Student: How does a small binder cover a site that mixes exposed hydrophobic side chains with charged and polar loops? The target is a PTS EIIB type-4 domain-containing protein.

Target sequence: MIKLVRIDHRLLHGQVVFSWSKALNISRIIVVNDSAATDEFKKMSLNLSKPTGMILNIFTVEEVVSKMSKIEELKDNIMLVFGNTAEMLRFCQSYSKITAINYGGITKKEGSKQYSNAIFLDNQELEDSRALKQLGIQLYMQQVPTSKKEELNSKI

Starting minibinder: QSEEEEYEEFLRFMQRLQEEFIYKVYPPDGDDDDWTEEQEEEADELYENFLREMEREYREFLRRLRRQ

In silico complex, binder last:
């Protein structure tokens, strides 16, 4: 069962990802990132960041789309992690069952507007987020499980 | 020493680098509260430096294997 769909530019960054894994009893993390899925160093780095006892898959957007029917049949508690809004949008344009997305971390760039302590959107990221909103998806900002859930949809 | 043993030693070394990074970003007595913008910016800088260090070590390891 898919328990969390999250954007985090650091992907499997430290204790923050582990905190969500513990809070949601996650047994499988699926990282969806074209760059990471095709780079042996990046795959090694992600495997080193994996919590003990966790199953990690690293897929391109195209690969995960093709595998979603099998992923839906898994009994695992699953976290999907994306590194950016563009790949999230590409996924959601091909897979229509996502109802909510956690905006966990998006780094400040030139031209970014701040939406929370951890969420900065430039013009392209804002357009991607508006497209996700138009698909009927709830977008919310929450860094860790104990933090206040802040709705993003009304702010974009 | 076999290539498998060298790779395992390399992974243990890389794991120590990752643990050092975790300690810098998430010290043992840290909490689960939200980070401030300044903490997020510092974490981004530390993360980028950490990735550069790991990639440098990975490339050096590959060079050593090619020379054997």
């Amino acid at each position: 069962m898919i328990k969390l769909v999250r954007i985090d530019h650091r992907l499997l960054h430290g204790q923050v990802v582990f905190s969500w894994s513990k809070a949601l009893n996650i047994s499988r993390i699926i990282v969806v990132n074209d760059s990471a899925a095709t780079d042996e160093f990046k795959k090694m780095s992600l495997n080193l960041s994996k919590p003990t006892g966790m199953i990690l898959n690293i897929f391109t957007v195209e690969e995960v789309v093709s595998k979603m029917s099998k992923i839906e049949e898994l009994k695992d508690n699953i976290m999907l992690v994306f590194g950016n809004t563009a790949e999230m949008l590409r996924f959601c344009q091909s897979y229509s069952k996502i109802t909510a997305i956690n905006y966990g971390g998006i780094t400040k760039k030139e031209g970014s507007k701040q939406y929370s302590n951890a969420i900065f959107l430039d013009n392209q990221e804002l357009e991607d987020s508006r497209a996700l909103k138009q698909l009927g998806i709830q977008l919310y900002m929450q860094q860790v499980p104990t933090s206040k859930k802040e709705e993003l949809n009304s702010k974009i | 020493q076999s290539e498998e043993e060298e790779y395992e030693e390399f992974l243990r070394f890389m794991q120590r680098l990752q643990e050092e990074f975790i300690y810098k970003v998430y010290p043992p007595d840290g909490d689960d509260d939200d980070w401030t913008e300044e903490q997020e910016e510092e974490a981004d800088e530390l993360y980028e430096n950490f990735l550069r260090e790991m990639e440098r070590e990975y490339r050096e390891f590959l060079r050593r294997l090619r020379r054997q």

Tutor: It must bury greasy surface while giving polar groups partners to replace water, here using two helices and their connecting loop. Every structure and outcome we discuss is computed, with no binding measured. Names such as R10 mean target residues unless marked as the binder's; "position" always refers to the binder.

Student: Round one changes Q to L at position 18, E to V at 37, M to S at 54 and E to R at 55. The glutamine contacts L48, the glutamate at 37 meets K108, Q114 and F120, and the others rest on F41.

Tutor: This design is predicted to bind far more tightly and becomes the parent. Leucine stays on L48, valine lies against N117 and F120, and serine and arginine keep F41. Arginine also forms a salt bridge with D39, despite nearby K42. Hydrophobic burial and charge pairing may both contribute.

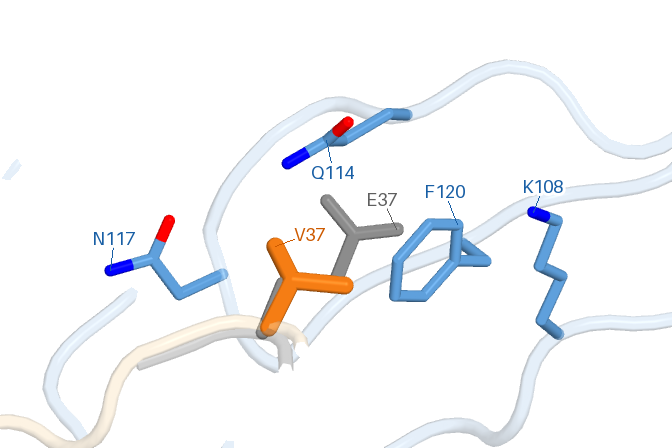
E to V at position 37, with the old side chain gray, the new one orange, and target K108, Q114, N117 and F120 blue. In every panel, a dashed line is a polar contact in that particular model; the text follows the consensus of the predictions, so the two can differ.

Student: Round two changes D to G at position 33, which has no lasting contact, and Y to L at 47, which lies against R10 and H13.

Tutor: The pair is expected to enhance affinity and is carried forward. Glycine grazes V144, while leucine keeps tyrosine's partners. A more flexible loop or a smaller side chain might let the binder settle better.

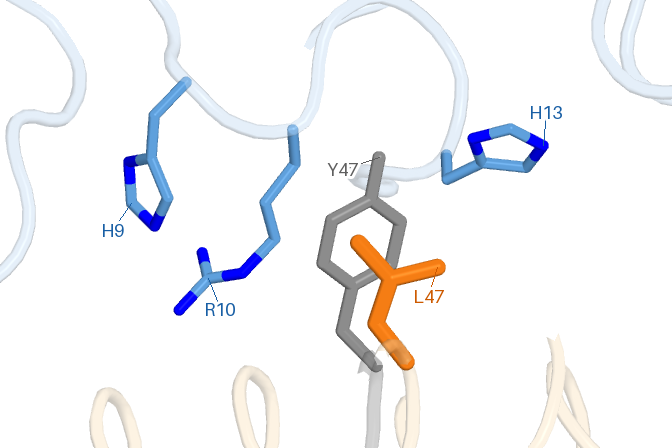
Y to L at position 47, beside target H9, R10 and H13.

Student: Round three changes L to V at position 11, L to S at 18, D to Q at 44 and L to Q at 47. The leucines cover M44, L48, R10 and H13; the aspartate bonds with H9, T107 and R10.

Tutor: Predicted binding is much weaker, so the parent stays. Valine leaves M44, serine only brushes L48, position 47 loses H13, and position 44 loses its salt bridge. Reduced hydrophobic coverage is a plausible cause.

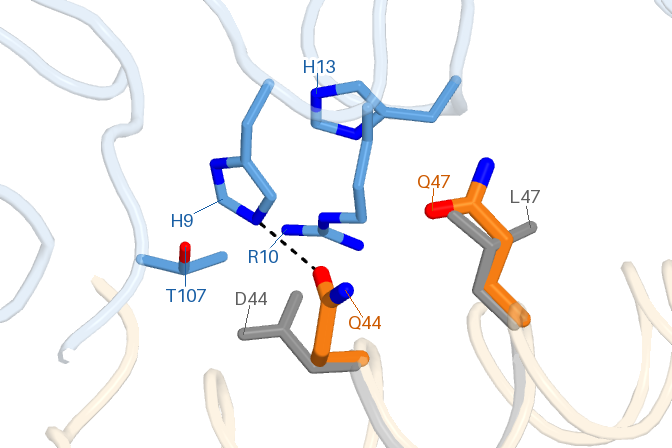
D to Q at position 44 and L to Q at 47, with target H9, R10, H13 and T107.

Student: Round four changes F to Y at position 10, E to I at 40, E to Y at 41 and D to S at 44. The phenylalanine touches M44; the acids at 40 and 44 pair with R10, and that at 41 with K108.

Tutor: By the model, this variant is far less likely to bind. It has no reliable placement on the target, perhaps because so much charge pairing disappears together.

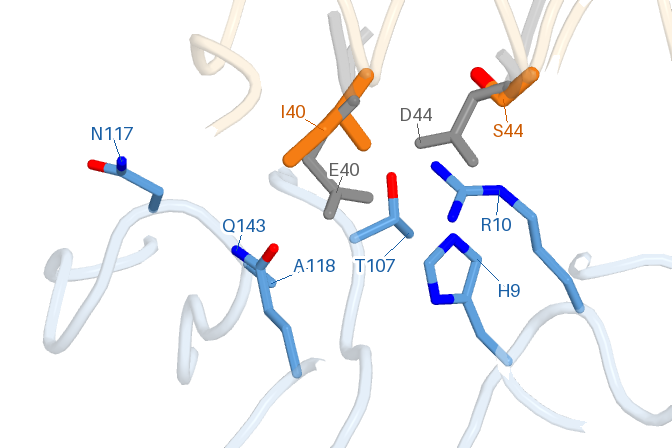
E to I at position 40 and D to S at 44, overlaid on the parent's pose near target H9, R10 and A118.

Student: Round five changes Y to F at position 7, D to E at 34, E to D at 40 and S to V at 54. In order, the originals graze M44, contact Q143 and S147, meet R10 and A118, and touch F41.

Tutor: These changes are expected to reduce affinity greatly, and the bound arrangement becomes uncertain. Charge is preserved, so altered reach or shape may be responsible.

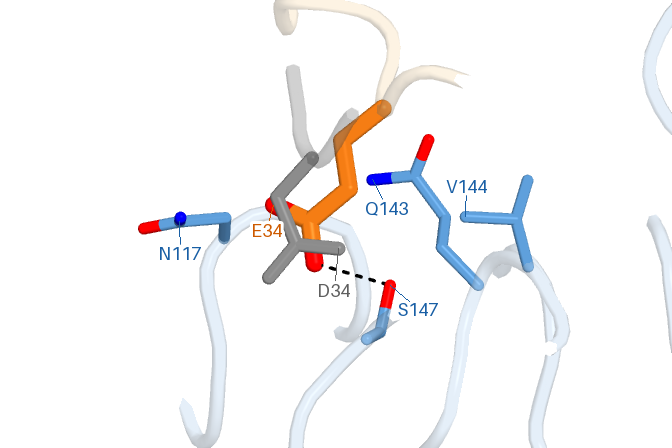
D to E at position 34, with target N117, Q143, V144 and S147.

Student: What about round six, E to D at position 4, where the glutamate has no regular target partner?

Tutor: Predicted affinity is essentially unchanged, and the parent is kept. Aspartate also stays clear of the target, which probably explains the indifference.

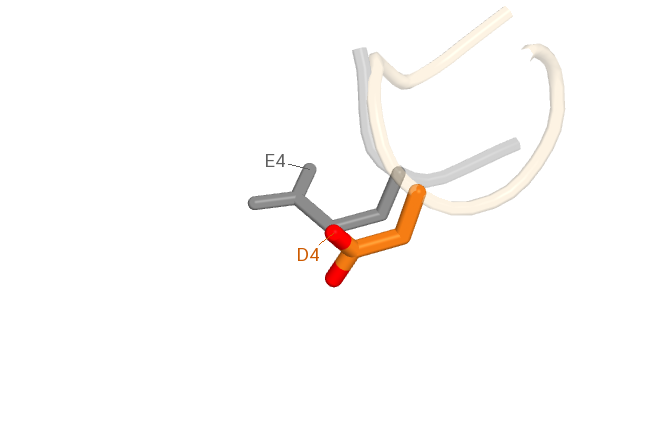
E to D at position 4, with no target residue near enough to draw.

Student: Round seven changes D to Y at position 34, S to G at 54, R to E at 55 and Y to H at 58. The aspartate contacts Q143 and S147. The rest share F41, with arginine also reaching D39 and tyrosine M44.

Tutor: The variant is predicted to bind much more weakly. The new tyrosine finds S147 and the K148 backbone, but glycine hardly reaches F41, histidine loses M44, and glutamate faces negatively charged D39. Repulsion and thinner packing could both hurt.

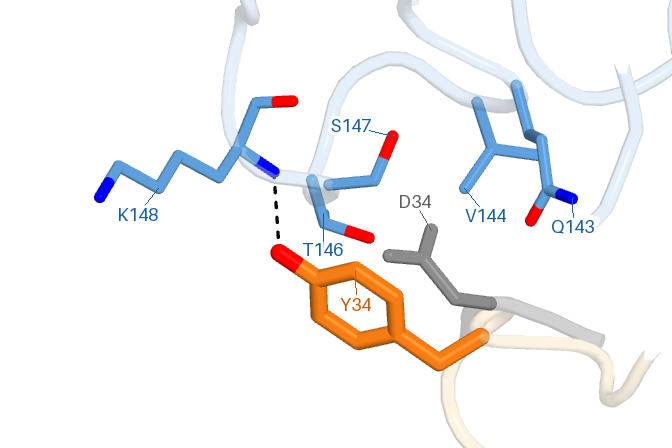
D to Y at position 34, near target Q143, S147 and K148.

Student: Round eight changes V to E at position 37 and R to V at 55. The parent's valine sits against N117 and F120, its arginine against D39 and F41.

Tutor: Binding becomes far less likely by the model, which finds no convincing complex. I suspect the cost lies in returning charge beside F120, removing the partner for D39, or both.

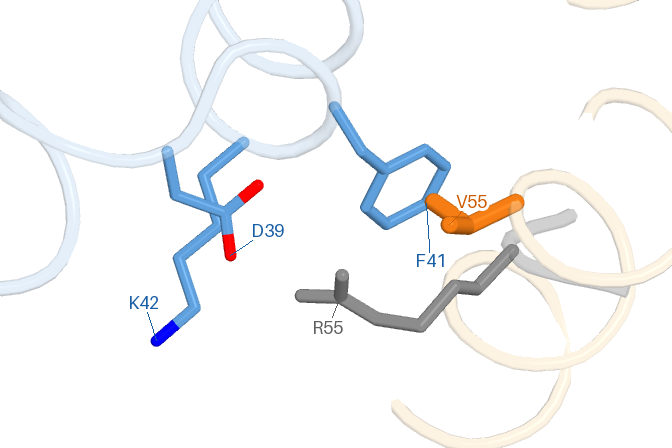
R to V at position 55, superimposed on the parent's pose beside target D39, F41 and K42.

Student: Round nine changes I to N at position 22, where the isoleucine makes no consistent contact.

Tutor: Expected affinity stays about level, so isoleucine remains. Asparagine hydrogen-bonds to Q15, but that bond may merely repay the cost of shedding water.

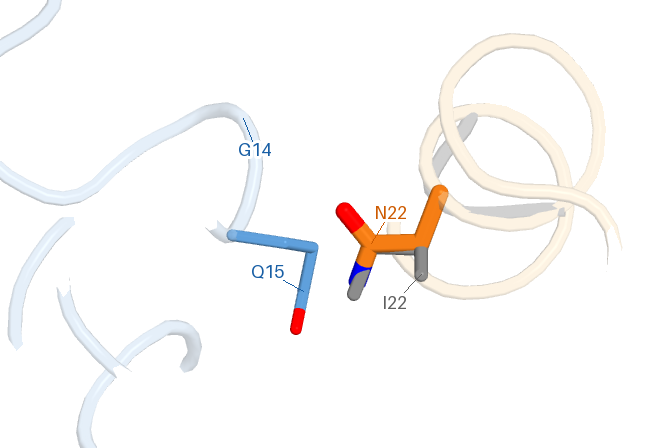
I to N at position 22, with target G14 and Q15.

Student: Round ten changes F to Q at position 10, Q to G at 15, E to A at 40 and D to N at 44. The phenylalanine touches M44, the glutamine skims L48, and both acids pair with R10.

Tutor: Together they are expected to reduce affinity sharply, leaving no trustworthy binding geometry. Neutralizing both acids might leave R10 unsatisfied, and glycine may loosen the first helix.

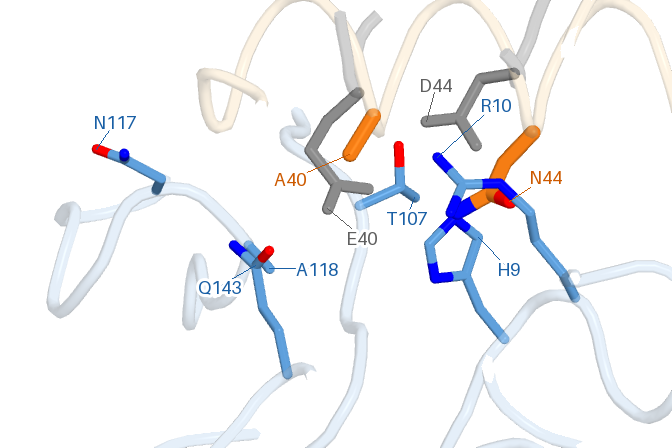
E to A at position 40 and D to N at 44, laid onto the parent's pose near target H9, R10 and T107.

Student: Round eleven changes E to H at position 40. That glutamate touches A118 and holds R10 through a salt bridge and a backbone hydrogen bond.

Tutor: This one is predicted to bind more tightly and becomes the parent. Histidine nestles against N117 and A118 and hydrogen-bonds to Q143. The binder's loop adjusts: its D32 now pairs with R10, its D29 backbone bonds to S19, and its D34 lets go of Q143 and S147. The ring probably suits this polar niche while another acid satisfies R10.

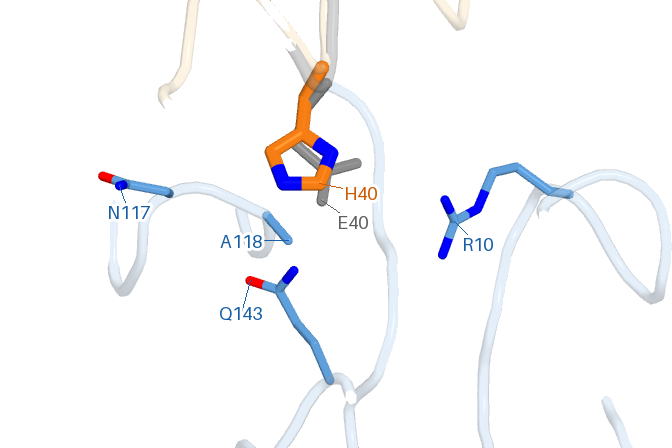
E to H at position 40, among target R10, N117, A118 and Q143.

Student: Round twelve changes G to L at position 30, V to S at 37, H to Q at 40 and R to M at 55. The glycine skims G14, Q15, S19 and V144; the others contact F120, Q143 and D39, respectively.

Tutor: Much weaker binding is predicted, without a dependable placement. Leucine might crowd the loop while the other changes remove useful contacts, but their effects cannot be separated.

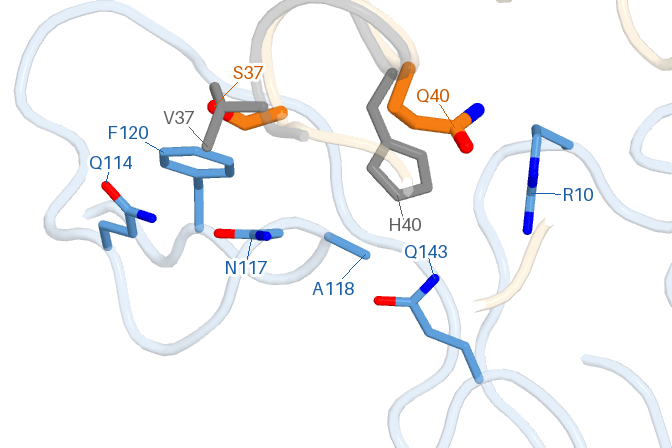
H to Q at position 40 and V to S at 37, overlaid on the parent's pose near target N117, F120 and Q143.

Student: Round thirteen changes Q to W at position 15, Y to Q at 26, V to H at 37 and R to Y at 55. The glutamine meets L48, the tyrosine covers H13, G14 and Q15, the valine touches F120, and the arginine pairs with D39.

Tutor: The model makes this design far less likely to bind and cannot place it reliably. Added bulk, lost aromatic packing or the missing charge could each matter.

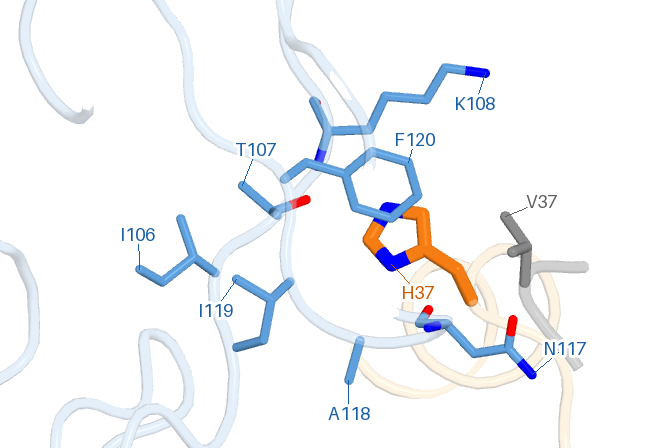
V to H at position 37, set on the parent's pose near target K108, N117 and F120.

Student: Round fourteen changes G to Q at position 33, H to V at 40, E to W at 41 and R to M at 55. The glycine brushes Q143, V144 and S147, the histidine bonds to Q143, and the charged residues pair with K108 and D39.

Tutor: Expected affinity falls steeply, and no clear complex emerges. Hydrophobic replacements cannot maintain those salt bridges, which may be part of the reason.

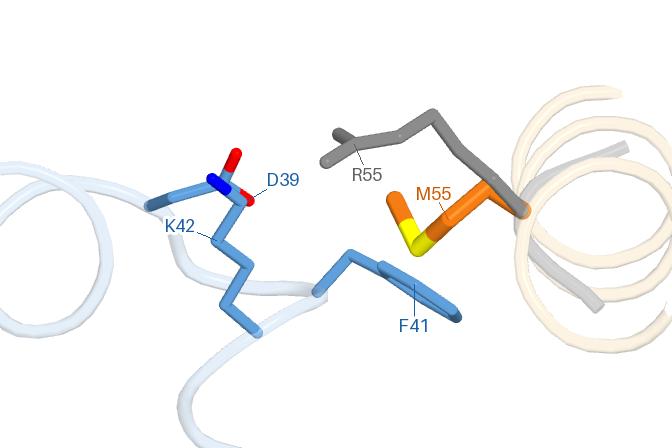
R to M at position 55, placed on the parent's pose with target D39, F41 and K42.

Student: Round fifteen changes D to N at position 44. In this parent, the aspartate touches and hydrogen-bonds to H9.

Tutor: It is predicted to bind about as tightly, and aspartate stays. Asparagine preserves the H9 interaction, suggesting that the charge is dispensable once the binder's D32 pairs with R10.

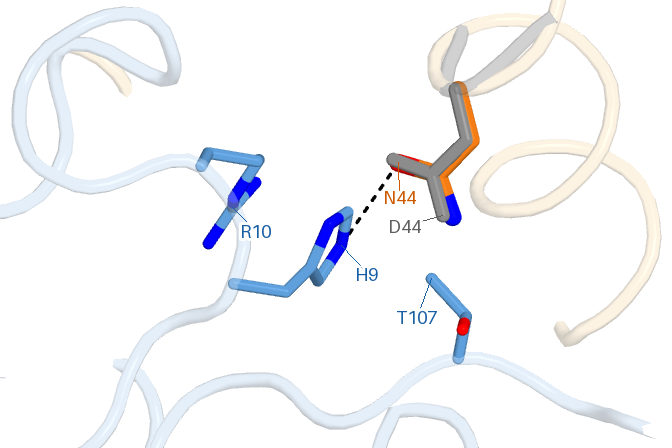
D to N at position 44, beside target H9, R10 and T107.

Student: Round sixteen changes D to S at position 31, H to Q at 40, Y to F at 58 and E to A at 60. The aspartate grazes S19, V144 and T146; the histidine meets N117, A118 and Q143; the tyrosine covers F41 and M44; the glutamate has no stable partner.

Tutor: This combination is expected to reduce affinity greatly. Glutamine keeps A118 and Q143 but loses N117, phenylalanine retains its packing and adds E40, and the binder's loop loses backbone bonds to S19 and Q143. A poorly seated loop may be responsible.

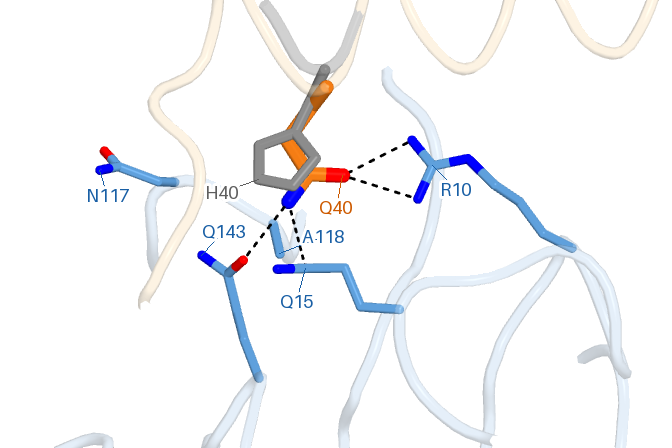
H to Q at position 40, with target R10, N117, A118 and Q143.

Student: Which design comes out best?

Tutor: The parent from round eleven, predicted to bind far more tightly than the start. It carries binder residues L18, G33, V37, H40, L47, S54 and R55.

Its sequence: QSEEEEYEEFLRFMQRLLEEFIYKVYPPDGDDGDWTVEQHEEADELLENFLRESRREYREFLRRLRRQ

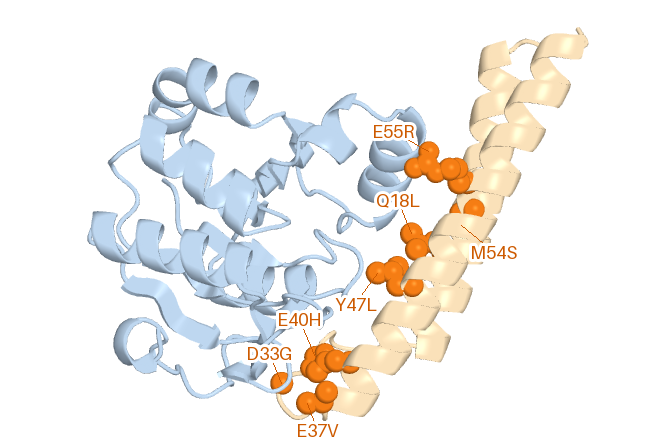
The whole final complex, with the target pale blue, the binder pale orange, and side chains that differ from the start as orange spheres.

Student: So what does this target want from a binder?

Tutor: The predictions favor hydrophobic or aromatic side chains at positions 10, 11, 18 and 58 over F41, M44 and L48, tyrosine at 26 and leucine at 47 around H13, and valine at 37 against F120. They also favor complementary charges: acids at 32 and 41 for R10 and K108, and arginine at 55 for D39. Histidine at 40 is the only gain traced to a single change; the other preferences rest on contacts and grouped changes. Alongside that histidine, either aspartate or asparagine at 44 serves H9. The predictions argue against trimming the hydrophobic contacts, placing an acid beside D39, or leaving R10 without a partner.